Our starting design is a 91-residue minibinder, and the prediction cannot place it on its target with any confidence. That target is pyridoxamine 5-phosphate oxidase from Acetobacterium. Every structure and binding outcome here is computed, and none has been measured in an experiment.

Here is the target: MNEVISYLNECGVFFISTVDGAKPKVRPFGFVMDYEGKLCICTSNKKPFFSQIKSNPSVEICSSKGAKWMRLQGNAVVCTTPESQAKALAVMPMLSGMYSVGDGSFEIIAIEDGIADFNTMTGEHHQVTL

And here is the starting binder: QKKKLSAKEAADLAEDFLKEMSENDEDSNDENSERMEQLMQILFAAYAELYPDDSDDDEFDFFIAMYRGARKNDHEGLKELMEIIIKALKQ

Predicted complex (target, then binder):
């Protein structure tokens, strides 16, 4: 867990793919936190991303920096509560410009059953289970 | 907590701050850093009013990622991000 979150923070931007019927979709994300031992991201429930994970929770995150990259596959599960929302705003206060606790659109999403594969350009590989 | 500014008001406020910074020889300090953080929140709030957070194609997540990368005492990076958001507010 710590290694995955540390790596995503090091990369800055990371990309989350979803399934939309028979089509893959992907978009950038910039927020990640450890909340109660779970890797969590945030989103608006008005985005296609949210509708897609509600229909099919299977997601994959890809991120890279330098000669190293990571893929994390897992299931996206809504874990929105006033407490998880407040934690996200405390981790990144800038989010308060867009979101607030209980605003009806701010959602916290945990990545469950995650398997992360780390790779280097020299062929090294290791796996982390969330 | 704070009343949201219009896109014009937010852009003007941030432009005035950036002009003040460029006219002062660099006395990078905690007060300027705190003011940049406050202006970033104001700019994001104004951006959200113009560009609803209901599309995978909006720039929100990219702005968040840039902010994360820049906040490590990289005033040049934060200044660049402010300029990008100001330009978006003026479109």
């Amino acid at each position: 867990m710590n290694e995955v979150i540390s790596y995503l923070n090091e990369c800055g931007v990371f990309f989350i793919s979803t399934v939309d019927g028979a089509k893959p979709k992907v978009r950038p994300f910039g927020f990640v936190m450890d909340y109660e031992g779970k890797l969590c991201i945030c989103t608006s429930n008005k985005k296609p991303f949210f509708s897609q994970i509600k229909s099919n929770p299977s997601v994959e995150i890809c991120s890279s920096k330098g000669a190293k990259w990571m893929r994390l596959q897992g299931n996206a599960v809504v874990c929105t509560t006033p407490e998880s929302q407040a934690k996200a705003l405390a981790v990144m206060p800038m989010l308060s410009g867009m979101y607030s606790v209980g605003d009806g659109s701010f959602e916290i999403i945990a990545i469950e059953d995650g398997i992360a594969d780390f790779n280097t350009m020299t062929g090294e590989h290791h796996q982390v289970t969330l | 907590q704070k009343k949201k500014l219009s896109a014009k008001e937010a852009a003007d406020l941030a432009e005035d701050f950036l002009k003040e910074m460029s006219e002062n020889d660099e006395d990078s300090n905690d007060e300027n850093s705190e003011r940049m953080e406050q202006l970033m929140q104001i700019l994001f709030a104004a951006y959200a009013e113009l560009y609803p957070d209901d599309s995978d194609d909006d720039e929100f997540d990219f702005f968040i990622a840039m902010y994360r990368g820049a906040r490590k005492n990289d005033h040049e990076g934060l200044k660049e991000l402010m300029e990008i958001i100001i330009k978006a507010l003026k479109q």

Each trial edits the best binder so far, which we call the incumbent.

## Trial 1: Position 69

We begin with G69→R in helix 3, and it ranks worse than the start. A long, positive side chain appears where there was none, but neither design has a reliable pose, so contacts cannot tell us why.

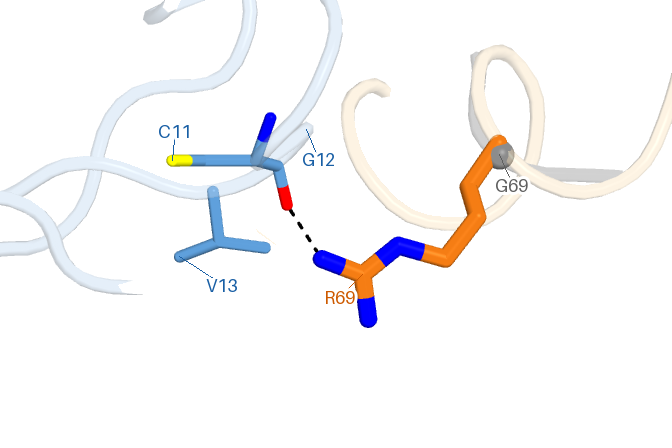
G69→R near target C11, G12 and V13, with the old side chain in gray, the new one in orange and target residues in blue. In every panel, a dashed line is a polar contact in that particular model; the text counts only contacts that most of the models share.

## Trial 2: Hydrophobic replacements

Q41→L + D53→I + D56→I is predicted to destabilize the complex. A polar residue in helix 2 and two loop acids all become hydrophobic, and the binder still finds no definite placement for us to interpret.

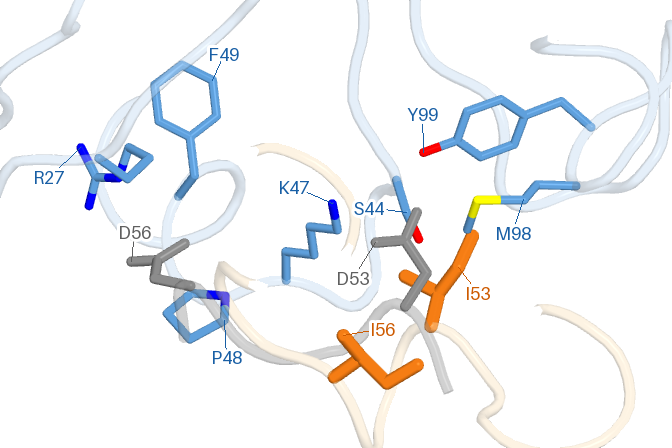
D53→I and D56→I, with target R27, K47, P48 and F49.

## Trial 3: Helices 2 and 3

Next comes F44→K + D58→G + D61→E, which also ranks worse. Helix 2 trades a ring for a charge, while helix 3 loses one acid and lengthens another. The pose remains uncertain, and we keep the starting design.

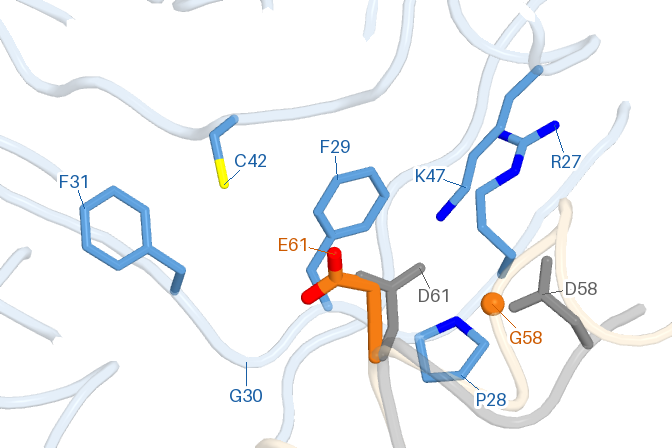
D61→E and D58→G, with target R27 through F31 and K47.

## Trial 4: Position 65

A65→G, in helix 3, is predicted to stabilize the complex. Now we have a credible pose, with the glycine grazing target G12, V13, F29 and G30. The helix passes close here, so perhaps even alanine's methyl group was in the way. This becomes the incumbent.

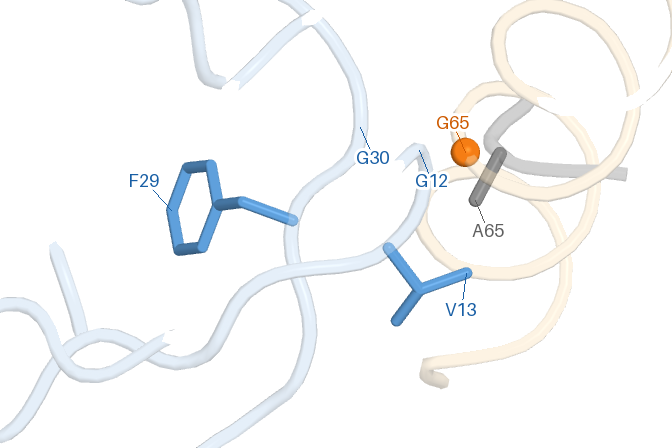
A65→G beside target G12, V13, F29 and G30.

## Trial 5: Positions 41, 48 and 62

With Q41→T + A48→H + F62→Y, the design ranks better again. In helix 2, Q41 only brushed target P93 and M94, whereas the shorter, branched threonine rests against M94. Position 48 moves from target G97 to M98, whose flexible side chain can fit against a histidine ring. In helix 3, tyrosine preserves phenylalanine's packing on target V13 and P28.

Binder E37, M40 and F44 also settle onto target P93, M94 and M98, respectively. That suggests a better seated helix 2, although we cannot credit any single edit. We carry all three forward.

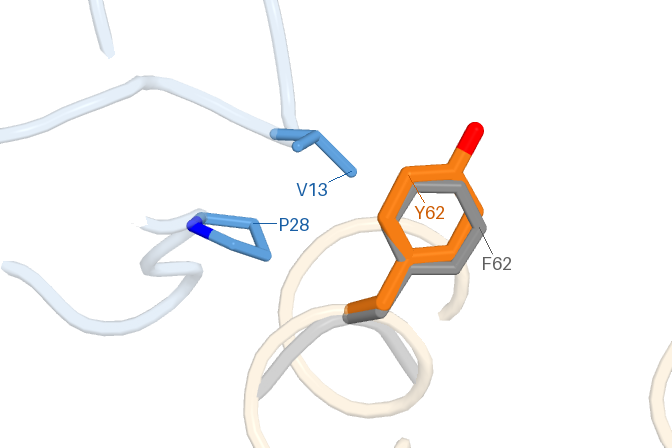
F62→Y against target V13 and P28.

## Trial 6: Position 55

The loop edit S55→P is predicted to weaken binding. Serine makes a backbone hydrogen bond to target K47, while proline merely skims target P48. Proline restricts the backbone and has no amide hydrogen, so it may reshape this loop. Indeed, binder D54 leaves target K46, and D56 loses its salt bridge to target R27. New packing by binder D58 and F60 apparently fails to compensate.

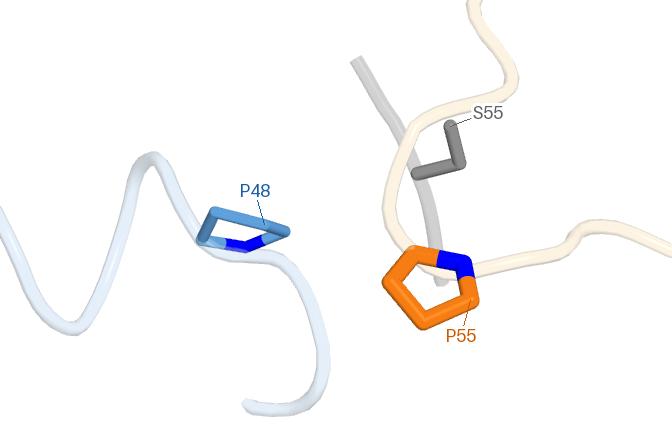
S55→P beside target P48.

## Trial 7: Positions 44, 55 and 69

F44→M + S55→P + G69→R ranks far worse than the incumbent. The binder no longer has a dependable pose. The edits alter both a ring lying on target M94 and M98 and the loop bonded to target K47, but we cannot divide the blame among the three.

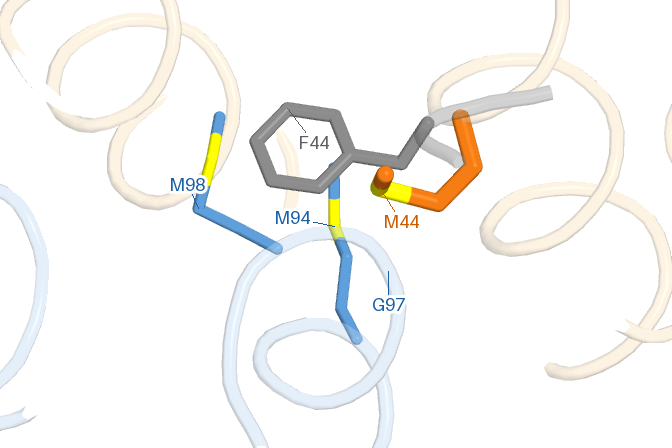
F44→M, with target M94, G97 and M98.

## Trial 8: Position 69 revisited

G69→R alone now leaves the ranking essentially unchanged. Glycine lightly touched target N9 and G12, and arginine does little more with target E10, C11, G12 and K65, forming no salt bridge. Elsewhere, binder F60 meets target L95 and D61 gains a backbone hydrogen bond with target G30, without a net benefit. The incumbent stays.

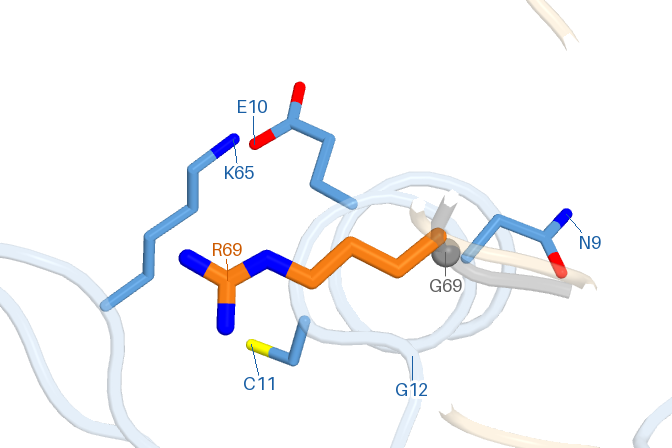
G69→R near target N9 through G12 and K65.

## Trial 9: Positions 29, 45 and 69

Together, N29→S + A45→G + G69→R are predicted to destabilize the complex. Loop position 29 has no lasting contact either way, and the arginine again only grazes the surface. In helix 2, removing the methyl at 45 loosens contact with target G97. Binder D56 also loses its salt bridge to target R27, and either loss might contribute.

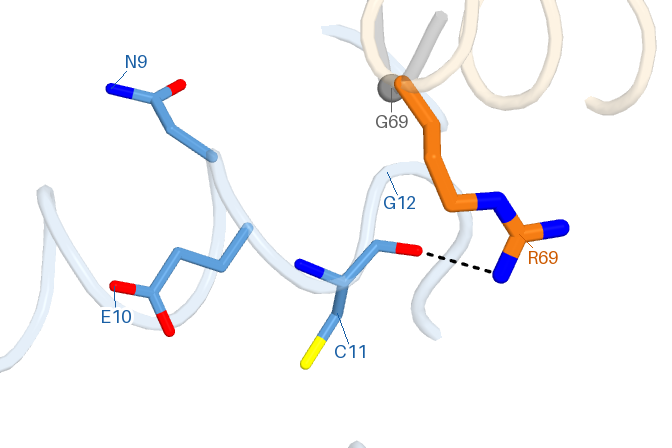
G69→R near target N9, E10, C11 and G12.

## Trial 10: Position 27

D27→N ranks about level with the incumbent. Neither the acid nor the amide engages the target from this loop, so its charge seems to matter little. We leave the edit behind.

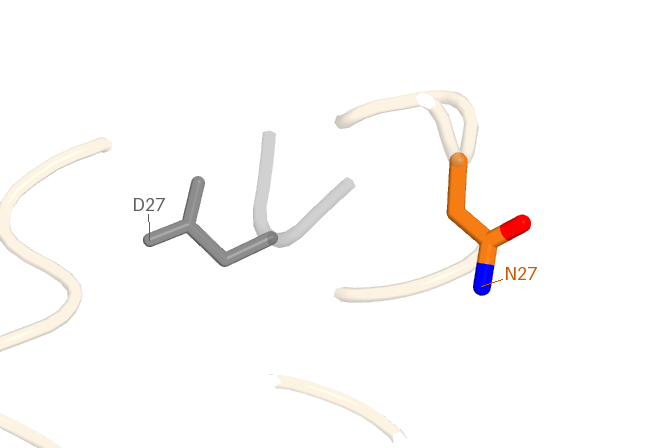
D27→N, with the old binder laid onto the new pose and no target residue near enough to draw.

## Trial 11: Positions 37, 45 and 58

E37→M + A45→H + D58→Y is predicted to weaken binding sharply. The histidine does add a hydrogen bond to the backbone of target G97. But position 37 comes away from target P93, and in helix 3 the uncharged tyrosine cannot replace the salt bridge from D58 to target K47. Binder F44 also slips off target M98. Those losses probably outweigh the gains.

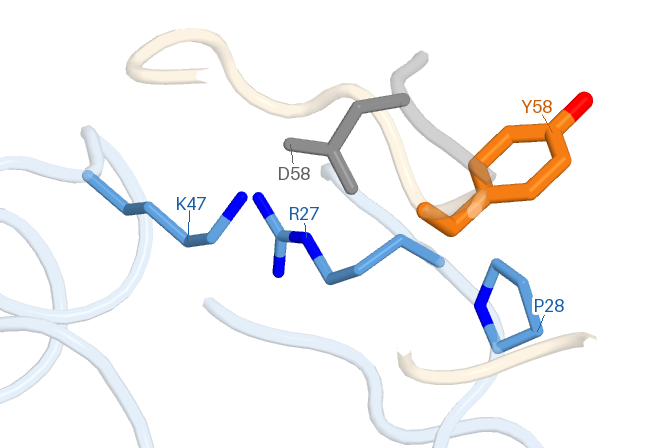
D58→Y, with target R27, P28 and K47.

## Trial 12: Positions 44, 68 and 71

For F44→M + R68→A + R71→K, the ranking hardly moves. Methionine keeps target M94 but loses M98. In helix 3, R68 packed against target N9, V32 and M92 and hydrogen-bonded to N9 and the V32 backbone, while alanine scarcely reaches the surface. Lysine gives up a faint touch on target V91. The contacts don't explain why so much can go at so little cost. We keep the incumbent.

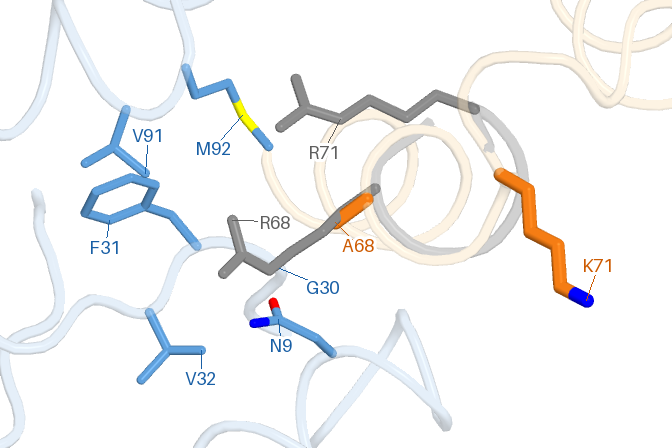
R68→A and R71→K, with target N9, V32, V91 and M92.

## Trial 13: Positions 45, 66 and 68

A45→G + M66→L + R68→A is predicted to strengthen binding. In helix 3, leucine sits against target V13, which methionine only brushed, and a branched hydrocarbon is a natural partner for valine. The other two edits shed contacts, yet binder D58 and F63 now reach target P28 and M94, and R71 hydrogen-bonds to the backbone of target V91. Smaller side chains may let the helices settle differently. No variant isolates the leucine, and all three edits enter the incumbent.

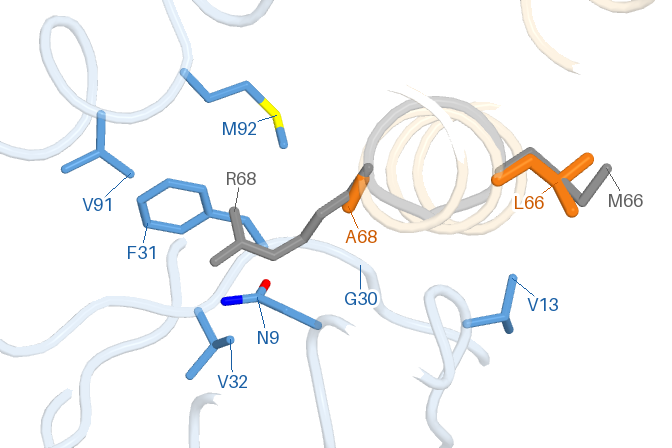
R68→A and M66→L, with target N9, V13, V32 and M92.

## Trial 14: Position 60

F60→P, early in helix 3, ranks better. Neither residue has a steady contact with the target, so the effect looks indirect. Binder F44 spreads onto target L95 and G97, and H48 gains a hydrogen bond to the G97 backbone, although D61 loses a salt bridge to target K47. Proline is often tolerated in a helix's first turn, and here it may adjust how the helices meet. We keep it.

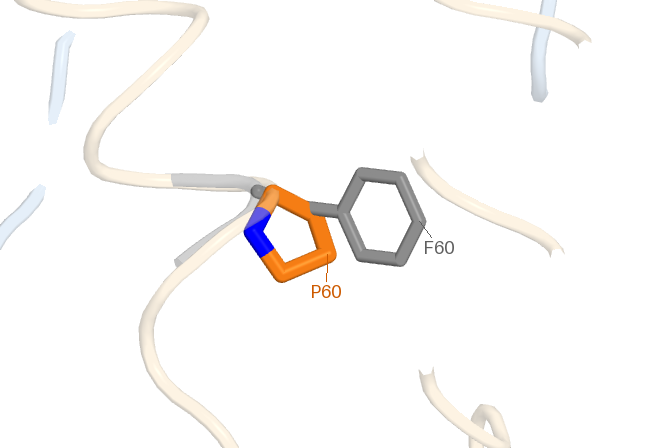
F60→P, with no target residue close enough to draw.

## Trial 15: Positions 48, 53 and 63

H48→L + D53→E + F63→Y is predicted to destabilize the complex greatly. The loop glutamate still lies on target K46, and the tyrosine on target M94. Leucine packs against target G97 and M98, but its side chain cannot make histidine's hydrogen bond, and binder F44 withdraws from target L95 and G97. That is a plausible cause, though the other edits may share it.

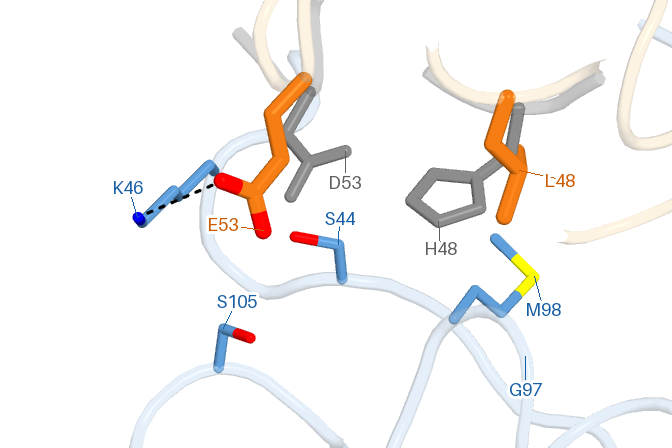
D53→E and H48→L, with target K46, G97 and M98.

## Trial 16: Position 56

With D56→F, the design ranks far worse. The loop aspartate rested on target P48, while the bulky ring finds no stable partner. The disturbance seems to travel, since binder F44 loses target L95 and G97, and H48 loses its hydrogen bond.

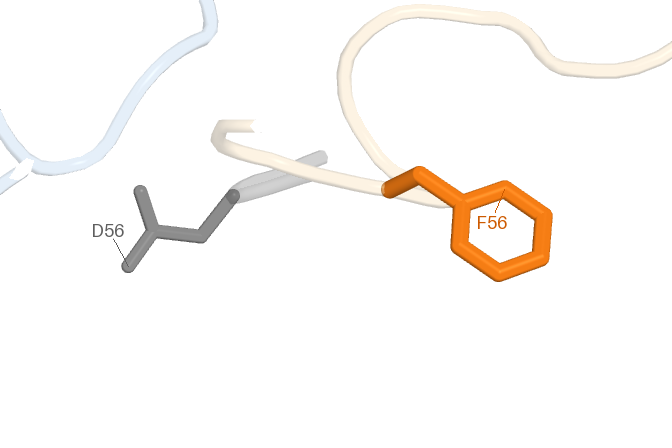
D56→F, with the old binder overlaid on the new pose and no target residue within drawing range.

## What this target wants

The best design is the one from trial 14, which ranks far better than the start and has a confidently predicted interface. It carries Q41→T + A45→G + A48→H + F60→P + F62→Y + A65→G + M66→L + R68→A.

Here is its sequence: QKKKLSAKEAADLAEDFLKEMSENDEDSNDENSERMEQLMTILFGAYHELYPDDSDDDEPDYFIGLYAGARKNDHEGLKELMEIIIKALKQ

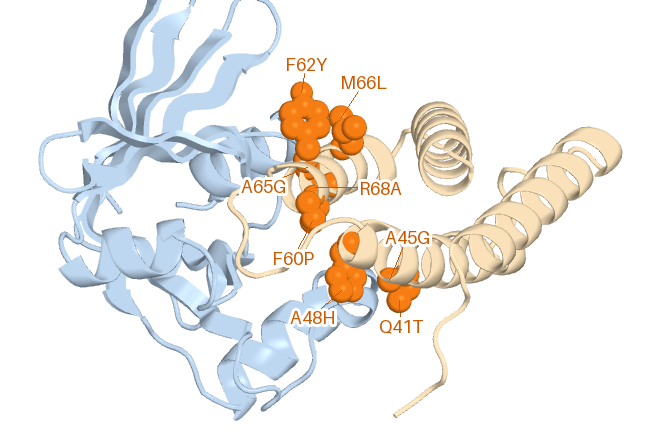
The final complex, with the target in pale blue, the binder in pale orange and side chains that differ from the start as orange spheres.

So what do the predictions favor? First, they favor covering the target's hydrophobic stretch from M92 to M98. Binder M40, T41, F44, F63, I64 and Y67 gather around target M94, while H48 combines packing with a hydrogen bond to the target backbone. Binder K4 and R71 add backbone hydrogen bonds at target G97 and V91.

Second, they favor a close fit along helix 3, with an aromatic ring at 62 over target V13 and P28, leucine at 66, glycine at 65, and a proline at 60 that appears to help indirectly. Third, they favor a polar loop, binder D53 through D57, running along target K46, K47 and P48.

They argue against proline at 55 and large hydrophobic residues at 56. Less directly, because the evidence comes from combined edits, they discourage giving up H48 or D58. And extra contacts are no guarantee on this surface, where removing a single methyl group can improve the predicted complex.